Review of a minibinder against the putative N-acetyltransferase YsnE

The binder covers a surface of YsnE, a putative N-acetyltransferase from Bacillales, where several strands and a charged loop lie beside a helix. Acidic and basic side chains mingle there with hydrophobic ones, and the 90-residue minibinder meets them with its own strands and loops.

Target sequence: MQIKIDKIEEQVVIDFLKDHMYQLSLESPPESNHYLGIDELKREDVTFWTAWEDGELLGCGAIKEIEAGHGEVKSMRTSSKHLRKGVGKQILLRIIESAKLRGYHRISLETGSLQAFIPAQKLYESCGFTYCAPFADYQEDPNCVFMTLLLEENSEK

Starting binder: QKRRFYKLSVRVDGEEFDLLLRKVEKDVYILQFANSEGDIIAALKLRFGEGVEVLSLKSAKPLTADEIKEVFEALEKALPRLIKFVEENR

Predicted structure:
Amino acid sequence: MQIKIDKIEEQVVIDFLKDHMYQLSLESPPESNHYLGIDELKREDVTFWTAWEDGELLGCGAIKEIEAGHGEVKSMRTSSKHLRKGVGKQILLRIIESAKLRGYHRISLETGSLQAFIPAQKLYESCGFTYCAPFADYQEDPNCVFMTLLLEENSEK
Amino acid sequence: QKRRFYKLSVRVDGEEFDLLLRKVEKDVYILQFANSEGDIIAALKLRFGEGVEVLSLKSAKPLTADEIKEVFEALEKALPRLIKFVEENR
Repeated sequence: MQIKIDKIEEQVVIDFLKDHMYQLSLESPPESNHYLGIDELKREDVTFWTAWEDGELLGCGAIKEIEAGHGEVKSMRTSSKHLRKGVGKQILLRIIESAKLRGYHRISLETGSLQAFIPAQKLYESCGFTYCAPFADYQEDPNCVFMTLLLEENSEK
Repeated sequence: QKRRFYKLSVRVDGEEFDLLLRKVEKDVYILQFANSEGDIIAALKLRFGEGVEVLSLKSAKPLTADEIKEVFEALEKALPRLIKFVEENR
């Protein structure tokens, strides 16, 4: 499995993101859906990763700086063809590593509260995220849960 | 308004490095280095004053001597553009 920063130039990546956005629109009301569009993923305050194996796209994820030192994990998705391979966890661990290296003190996320999203919540908990109140401009929403991870500054010699 | 991020690329010995400059506080930035495979290999903390000071170097894994050389060569090639960006957004 190779995980890399991706510039969103390959059609397979574009199609994967469009399918993800469509599937989210089926699973949540529009007012509860906060994912980034493709143009937003290309902005300078966003870093986007893709995971690959044998030329196949396995999944993706992103981080956006929402305020100084505070990143938001966005656009996490695993291909339905590659479930239970740990793809989501591996991408998330790479995002956490990047956040630590660039000096973030905190990363947070929003995800669904319904049964379909419980596996994602457990994934985030397994990486040290805990539930929190809505952050930034988010408001309380029965369809959403909010999670956060506090980071220590990396002082390695 | 004032930008806090700057993405750029430089080439060192035939390999392209993608760099991300992120403002931490006044005149202090973190410069992140990703290699041609998209791996983040290092981050430098920089202060921009009359000159440019390297305050720290961090990496997720120990760097080889060649990797350290590449990071500083990439920094050197990027410096004119980094300085221009910092001055324009001071």

Nothing here is measured in a lab: both structures and outcomes are computer predictions. Each trial applies a set of replacements to the parent, the best binder up to that point.

Trial 1 looks at Y6D/D18P/R22V, and the prediction is much weaker binding. In the parent, Asp18 forms a salt bridge with target Lys7, and Tyr6 grazes target Glu44. Binder Arg22 pairs with target Glu65, hydrogen-bonds to the backbone of target Arg102 and lies against target Tyr104. Valine and proline cannot keep the salt bridges, and proline may also distort its strand. The variant has no reliable placement on the target, so these explanations are inferences from the parent.

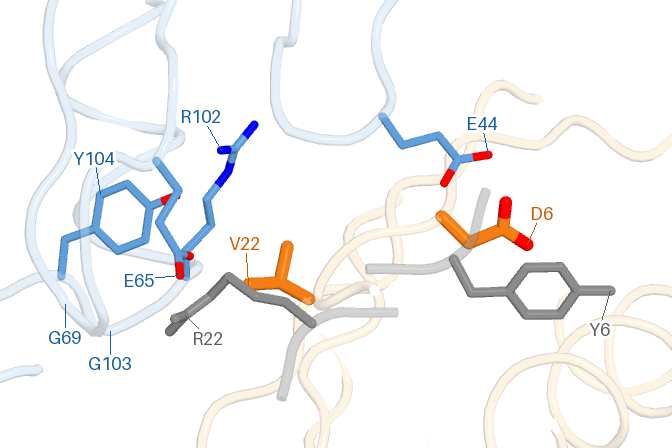
Binder R22V and Y6D near target Glu44, Glu65, Arg102 and Tyr104, with old side chains gray, new ones orange and target residues blue. In every panel, a dashed line is a polar contact in that particular model; the discussion ignores those that don't recur across predictions.

In trial 2, R4V/R22G/A34G leaves the predicted hold on the target far looser. Binder Arg4 and Arg22 both pair with target Glu65 in the parent, while Ala34 just reaches target Ile5. The new contacts are uncertain, but removing both positive partners of that glutamate is a plausible cost, as is putting flexible glycines into strands.

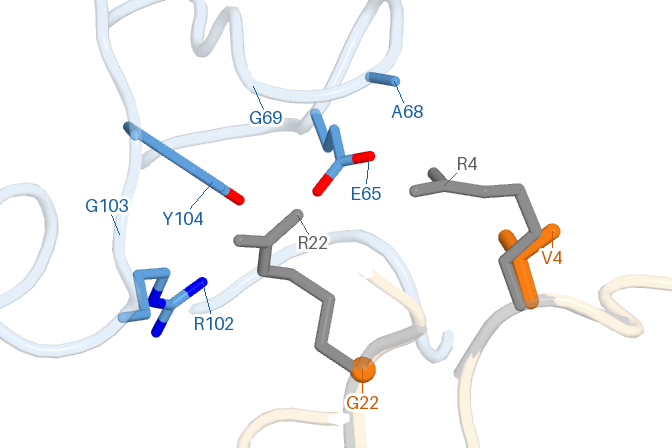
R22G and R4V, overlaid on the parent's pose, near target Glu65, Arg102 and Tyr104.

For trial 3, modelling suggests that D18R/L20Y/G38A hinders recognition of the target. The parent's Leu20 lightly touches target Glu44, Thr47 and Arg102, and its Gly38 shares a backbone hydrogen bond with target Ile5. No dependable pose emerges. Arginine in place of Asp18 may repel target Lys7, although the bulkier tyrosine or the less flexible loop could also contribute.

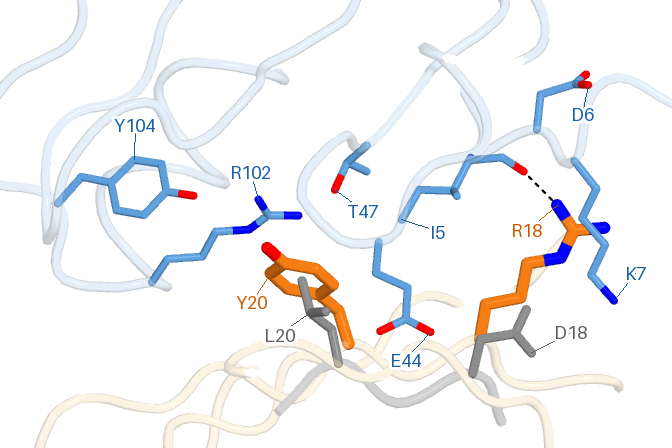
L20Y and D18R beside target Lys7, Glu44, Thr47 and Arg102.

Under Q32F/A34V/L57V, trial 4, predicted affinity drops sharply. Binder Gln32 hydrogen-bonds to target Ser98 and Arg102, which a phenylalanine side chain cannot do. Binder Ala34 only brushes target Ile5, and Leu57 has no steady partner. The lost hydrogen bonds are a reasonable suspect, but the variant's position is unresolved and no replacement is tested alone.

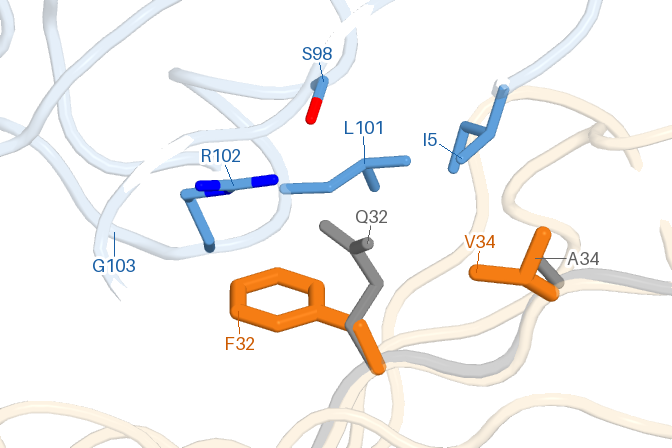
Q32F and A34V, overlaid on the parent's pose, near target Ile5, Ser98 and Arg102.

Trial 5 tests R3K/R4F/F5S, and predicted binding is greatly reduced. The parent's Arg3 and Arg4 pair with target Glu44 and Glu65 respectively, and its Phe5 rests against both and against target Asp45. Lysine keeps one charge, but the other charge and the ring at position 5 go. This probably weakens the fit to the acidic patch, though the new arrangement is unclear.

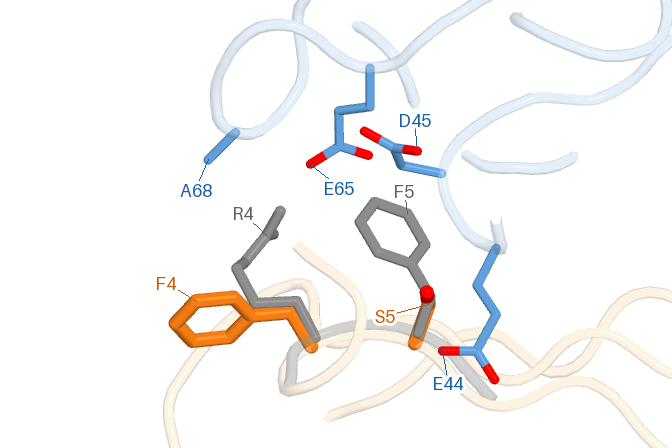
F5S and R4F, overlaid on the parent's pose, near target Glu44, Asp45 and Glu65.

In trial 6, L20I/I30F/E37D leaves the modelled grip much looser. Binder Ile30 sits against target Arg102, whereas binder Leu20 and Glu37 make only glancing contacts, the latter with target Lys4. A phenyl ring may be too bulky at position 30, but there is no trustworthy pose to confirm it.

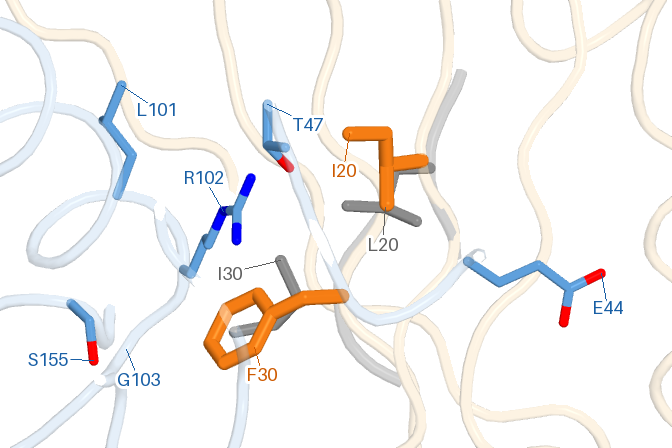
I30F and L20I near target Thr47, Leu101 and Arg102.

In trial 7, the model suggests that K7P/G49S/T64S impairs recognition. The binder's Lys7 hydrogen-bonds to the backbone of target Arg43 and Val46 and lies along target Glu44. Binder Gly49 and Thr64 make no lasting contact. The variant cannot be placed with confidence, but proline would give up those bonds and could disturb the first strand.

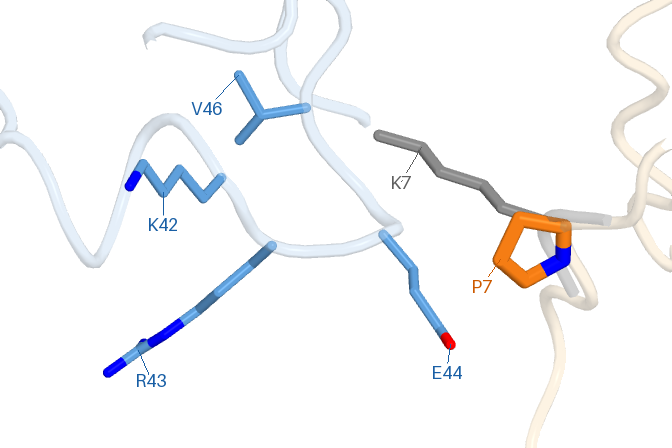
K7P beside target Lys42, Arg43, Glu44 and Val46.

With K7Y/R22F/K58R, trial 8, computed affinity falls steeply. Aromatic rings replace binder Lys7 and Arg22, both of which bond to target backbone, and the salt bridge from position 22 to target Glu65 becomes impossible. Binder Lys58 only skims the target. The new contacts are unknown, but rigid rings seem poor substitutes for long, charged hydrogen-bond donors.

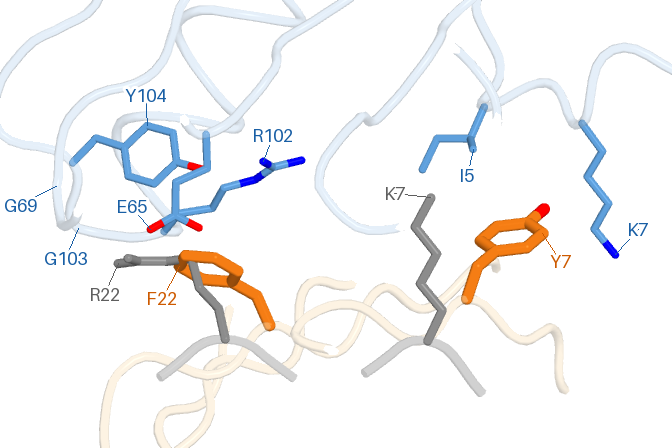
R22F and K7Y with target Lys7, Glu65, Arg102 and Tyr104.

Trial 9 examines D18A/I30K/K58L, and the prediction is far weaker binding. Alanine cannot maintain the salt bridge from binder Asp18 to target Lys7, and lysine brings a like charge to where binder Ile30 meets target Arg102. Either could explain why no settled pose appears, and a cost from losing binder Lys58 is also possible.

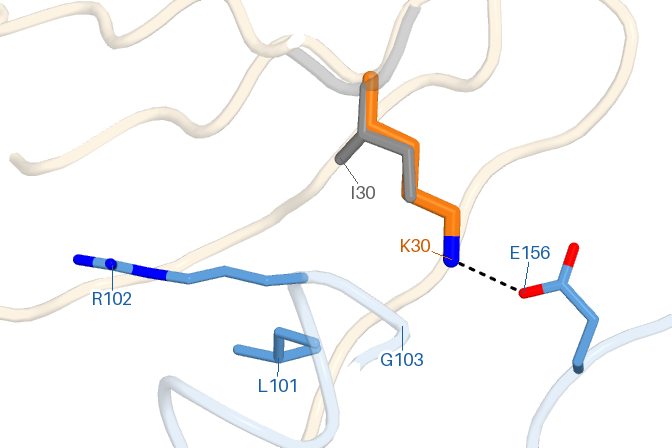
I30K near target Leu101, Arg102 and Gly103.

In trial 10, L8F/L20I/A34Y makes the predicted hold far tighter, and this variant becomes the parent. Where binder Ala34 scarcely reaches target Ile5, Tyr34 packs against target Ile5 and Ser98 and hydrogen-bonds to target Ser98 and Arg102. Binder Ile20 settles onto target Thr47, while Phe8, like the leucine before it, has no steady contact. Tyrosine plausibly contributes most, its ring filling space and its hydroxyl finding polar partners, but it is not tested alone. L20I also appears in trial 6, so it does not ensure a gain.

Contacts shift elsewhere too. Binder Gln32 now leans on target Arg102, and binder Glu37 and Gly38 gain backbone hydrogen bonds to target Arg94 and Trp49 respectively. Binder Asp18 loses its salt bridge, and target Ile5 loses its bond to binder Gly38 and its packing with binder Ile40.

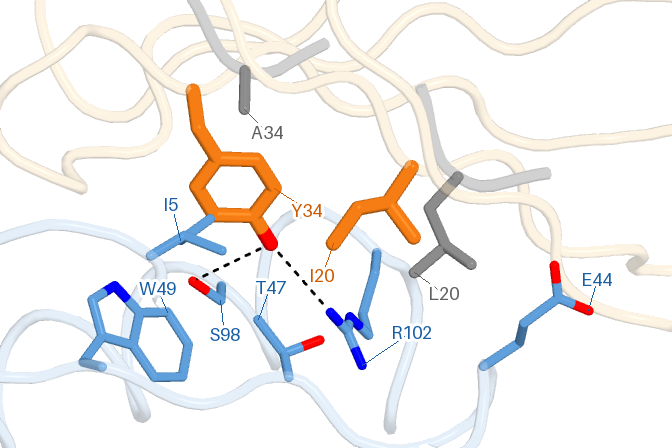
A34Y and L20I among target Ile5, Thr47, Trp49, Ser98 and Arg102.

For trial 11, modelling suggests that Y34F/A43M/K58L severely hinders recognition. Phenylalanine lacks the hydroxyl that binder Tyr34 offers target Ser98 and Arg102, and methionine may crowd target Leu101 where binder Ala43 fits. In this parent, Lys58 also bonds to the backbone of target Asn154 and packs against it and target Ser155. With no reliable pose, all three replacements remain suspects.

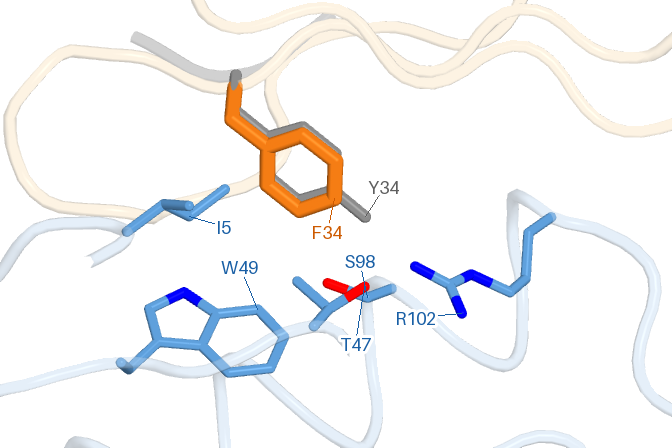
Y34F, overlaid on the parent's pose, near target Ile5, Ser98 and Arg102.

Under Q1G/F5Y/S9E, trial 12, predicted affinity goes up, and all three replacements pass into the new parent. Binder Tyr5 keeps the phenylalanine's packing against target Glu44, Asp45 and Glu65 and adds hydrogen bonds to target Glu65 and Tyr104. Binder Glu9 turns the serine's faint contact with target Lys7 into packing and a salt bridge, and binder Asp18 regains its bridge to the same lysine. Position 1 has no steady contact before or after. The added polar interactions probably explain the gain, in unknown shares.

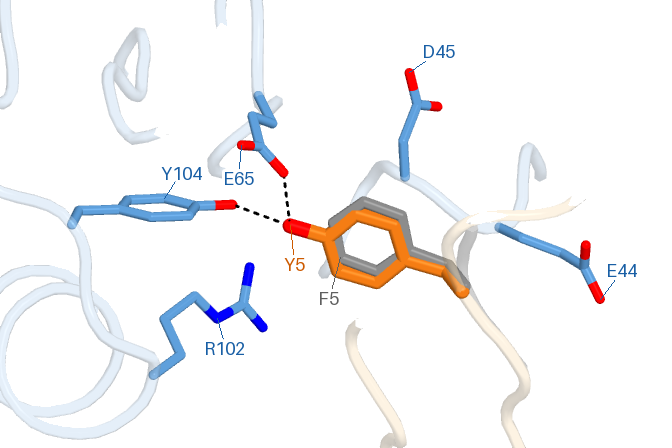
F5Y beside target Glu44, Asp45, Glu65 and Tyr104.

Trial 13 looks at Y5I/E25K/A60S, and predicted binding is much reduced. Isoleucine has neither the flat ring nor the hydroxyl that binder Tyr5 presents to the acidic patch. Serine adds polarity where binder Ala60 rests on target Glu97, and binder Glu25 has no stable target partner. Losing the tyrosine seems the likeliest cause, though the variant's contacts are unresolved.

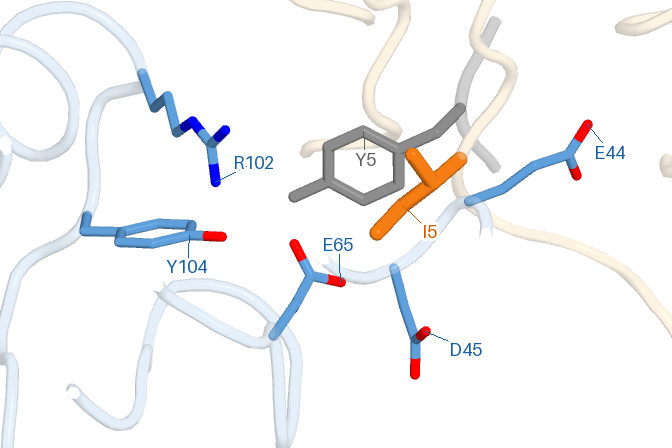
Y5I beside target Glu44, Asp45, Glu65 and Tyr104.

In trial 14, I40N/A42Q/K58L leaves the computed hold far looser. Binder Ile40 lies along the target helix at Glu97, Ser98 and Leu101, and binder Ala42 and Lys58 graze that leucine. Polar amides at positions 40 and 42 may suit this partly hydrophobic face poorly, but the binder is not placed firmly enough to tell.

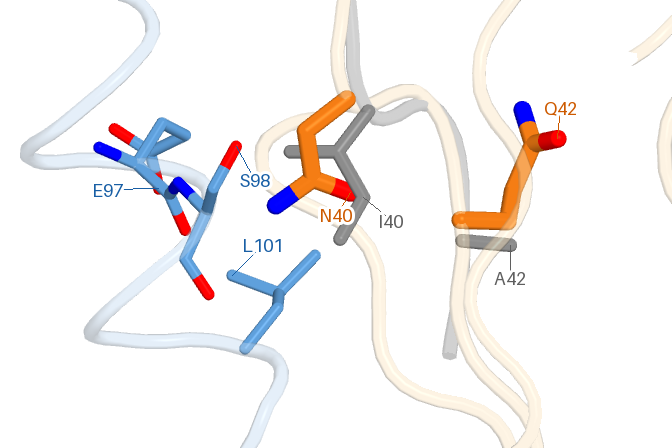
I40N and A42Q, overlaid on the parent's pose, near target Glu97, Ser98 and Leu101.

In trial 15, the model suggests that E9M/D18E/D39S strongly hinders recognition. The parent's Glu9 and Asp18 pair with target Lys7, and its Asp39 with target Arg94. Two of these acids become neutral and the other grows longer. Poorer charge pairing is a sensible reading, without a dependable pose to check it against.

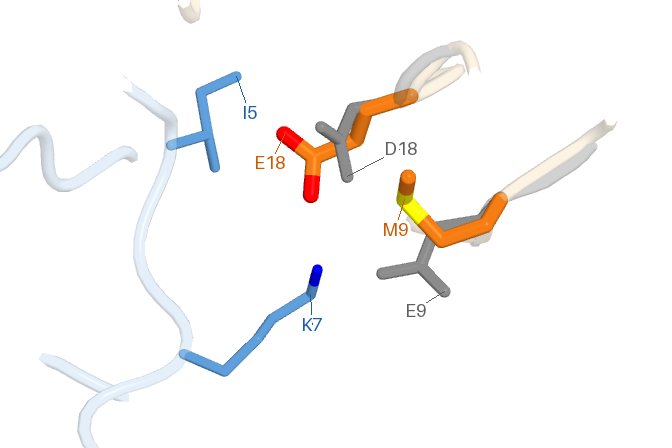
D18E and E9M, overlaid on the parent's pose, near target Ile5 and Lys7.

With Y6E/I20M/I30V, trial 16, expected affinity goes down sharply. Binder Ile20 and Ile30 rest on target Thr47 and Arg102 respectively, and flexible methionine or shorter valine may fit less snugly. Glutamate in place of binder Tyr6 could also repel target Glu44. The variant's uncertain placement leaves these possibilities open.

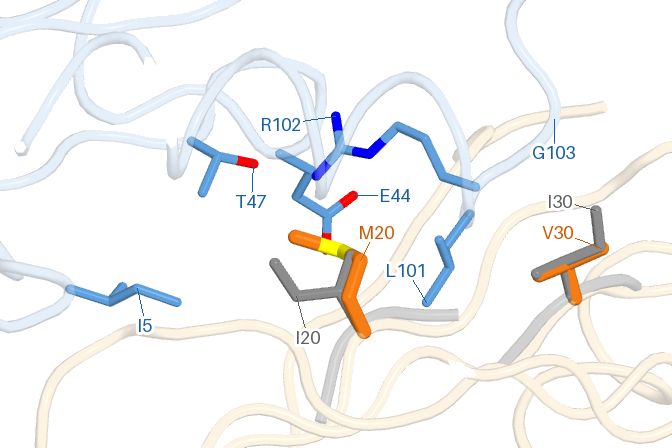
I20M and I30V, overlaid on the parent's pose, near target Glu44, Thr47 and Arg102.

Trial 17 tests I30F/Y34R/A42L, and the prediction is much weaker binding. Arginine replaces the ring and hydroxyl of binder Tyr34 with a positive charge near target Arg102. The other replacements add bulk where binder Ile30 meets that arginine and binder Ala42 brushes target Leu101. No clear pose results, so repulsion and crowding remain inferences.

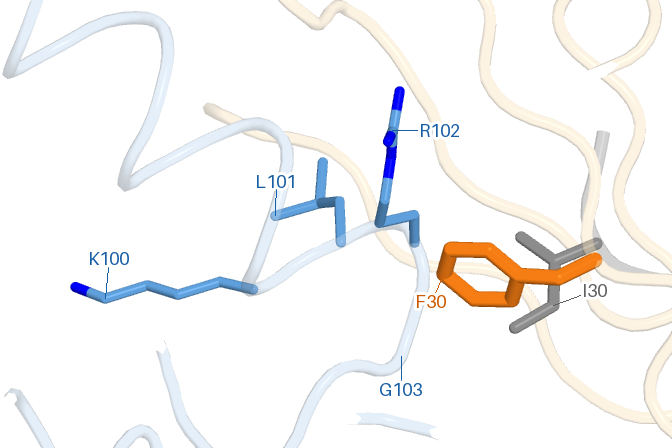
I30F, overlaid on the parent's pose, near target Leu101, Arg102 and Gly103.

The best design overall comes from trial 12 and carries Q1G/F5Y/L8F/S9E/L20I/A34Y. It is predicted to bind far better than the starting binder, and its interface is modelled with confidence.

Final binder: GKRRYYKFEVRVDGEEFDLILRKVEKDVYILQFYNSEGDIIAALKLRFGEGVEVLSLKSAKPLTADEIKEVFEALEKALPRLIKFVEENR

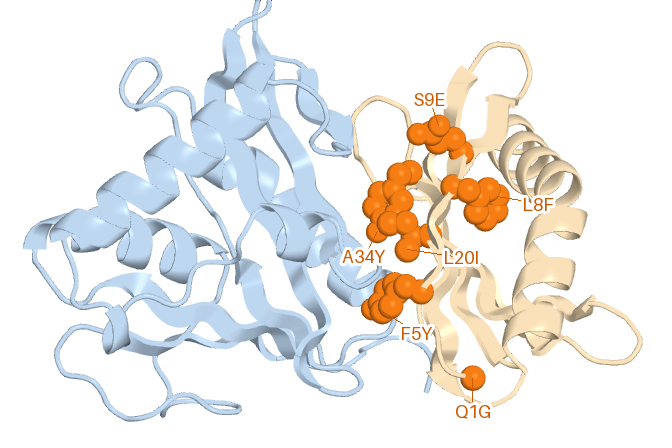
The final complex, with the target pale blue, the binder pale orange and side chains that differ from the start as orange spheres.

The predictions favor tyrosines at binder positions 5 and 34, where one side chain both packs and hydrogen-bonds: the first by target Glu65 and Tyr104, the second by target Ile5, Ser98 and Arg102. They also favor matched charges. Binder Arg3, Lys7 and Arg22 serve target Glu44, Glu65 and nearby backbone, while binder Glu9 and Asp18 face target Lys7 and binder Asp39 faces target Arg94. The preferred binder completes its interface with isoleucines at 20, 30 and 40, alanines at 43 and 60, a polar Gln32, and backbone hydrogen bonds from Glu37 and Gly38.

The predictions disfavor variants that put proline or glycine into contacting strands, remove salt bridges, bring positive charge toward target Lys7 or Arg102, or change the size or polarity of the final design's packing residues. Because every trial changes several residues together, each preference at a single position remains an inference.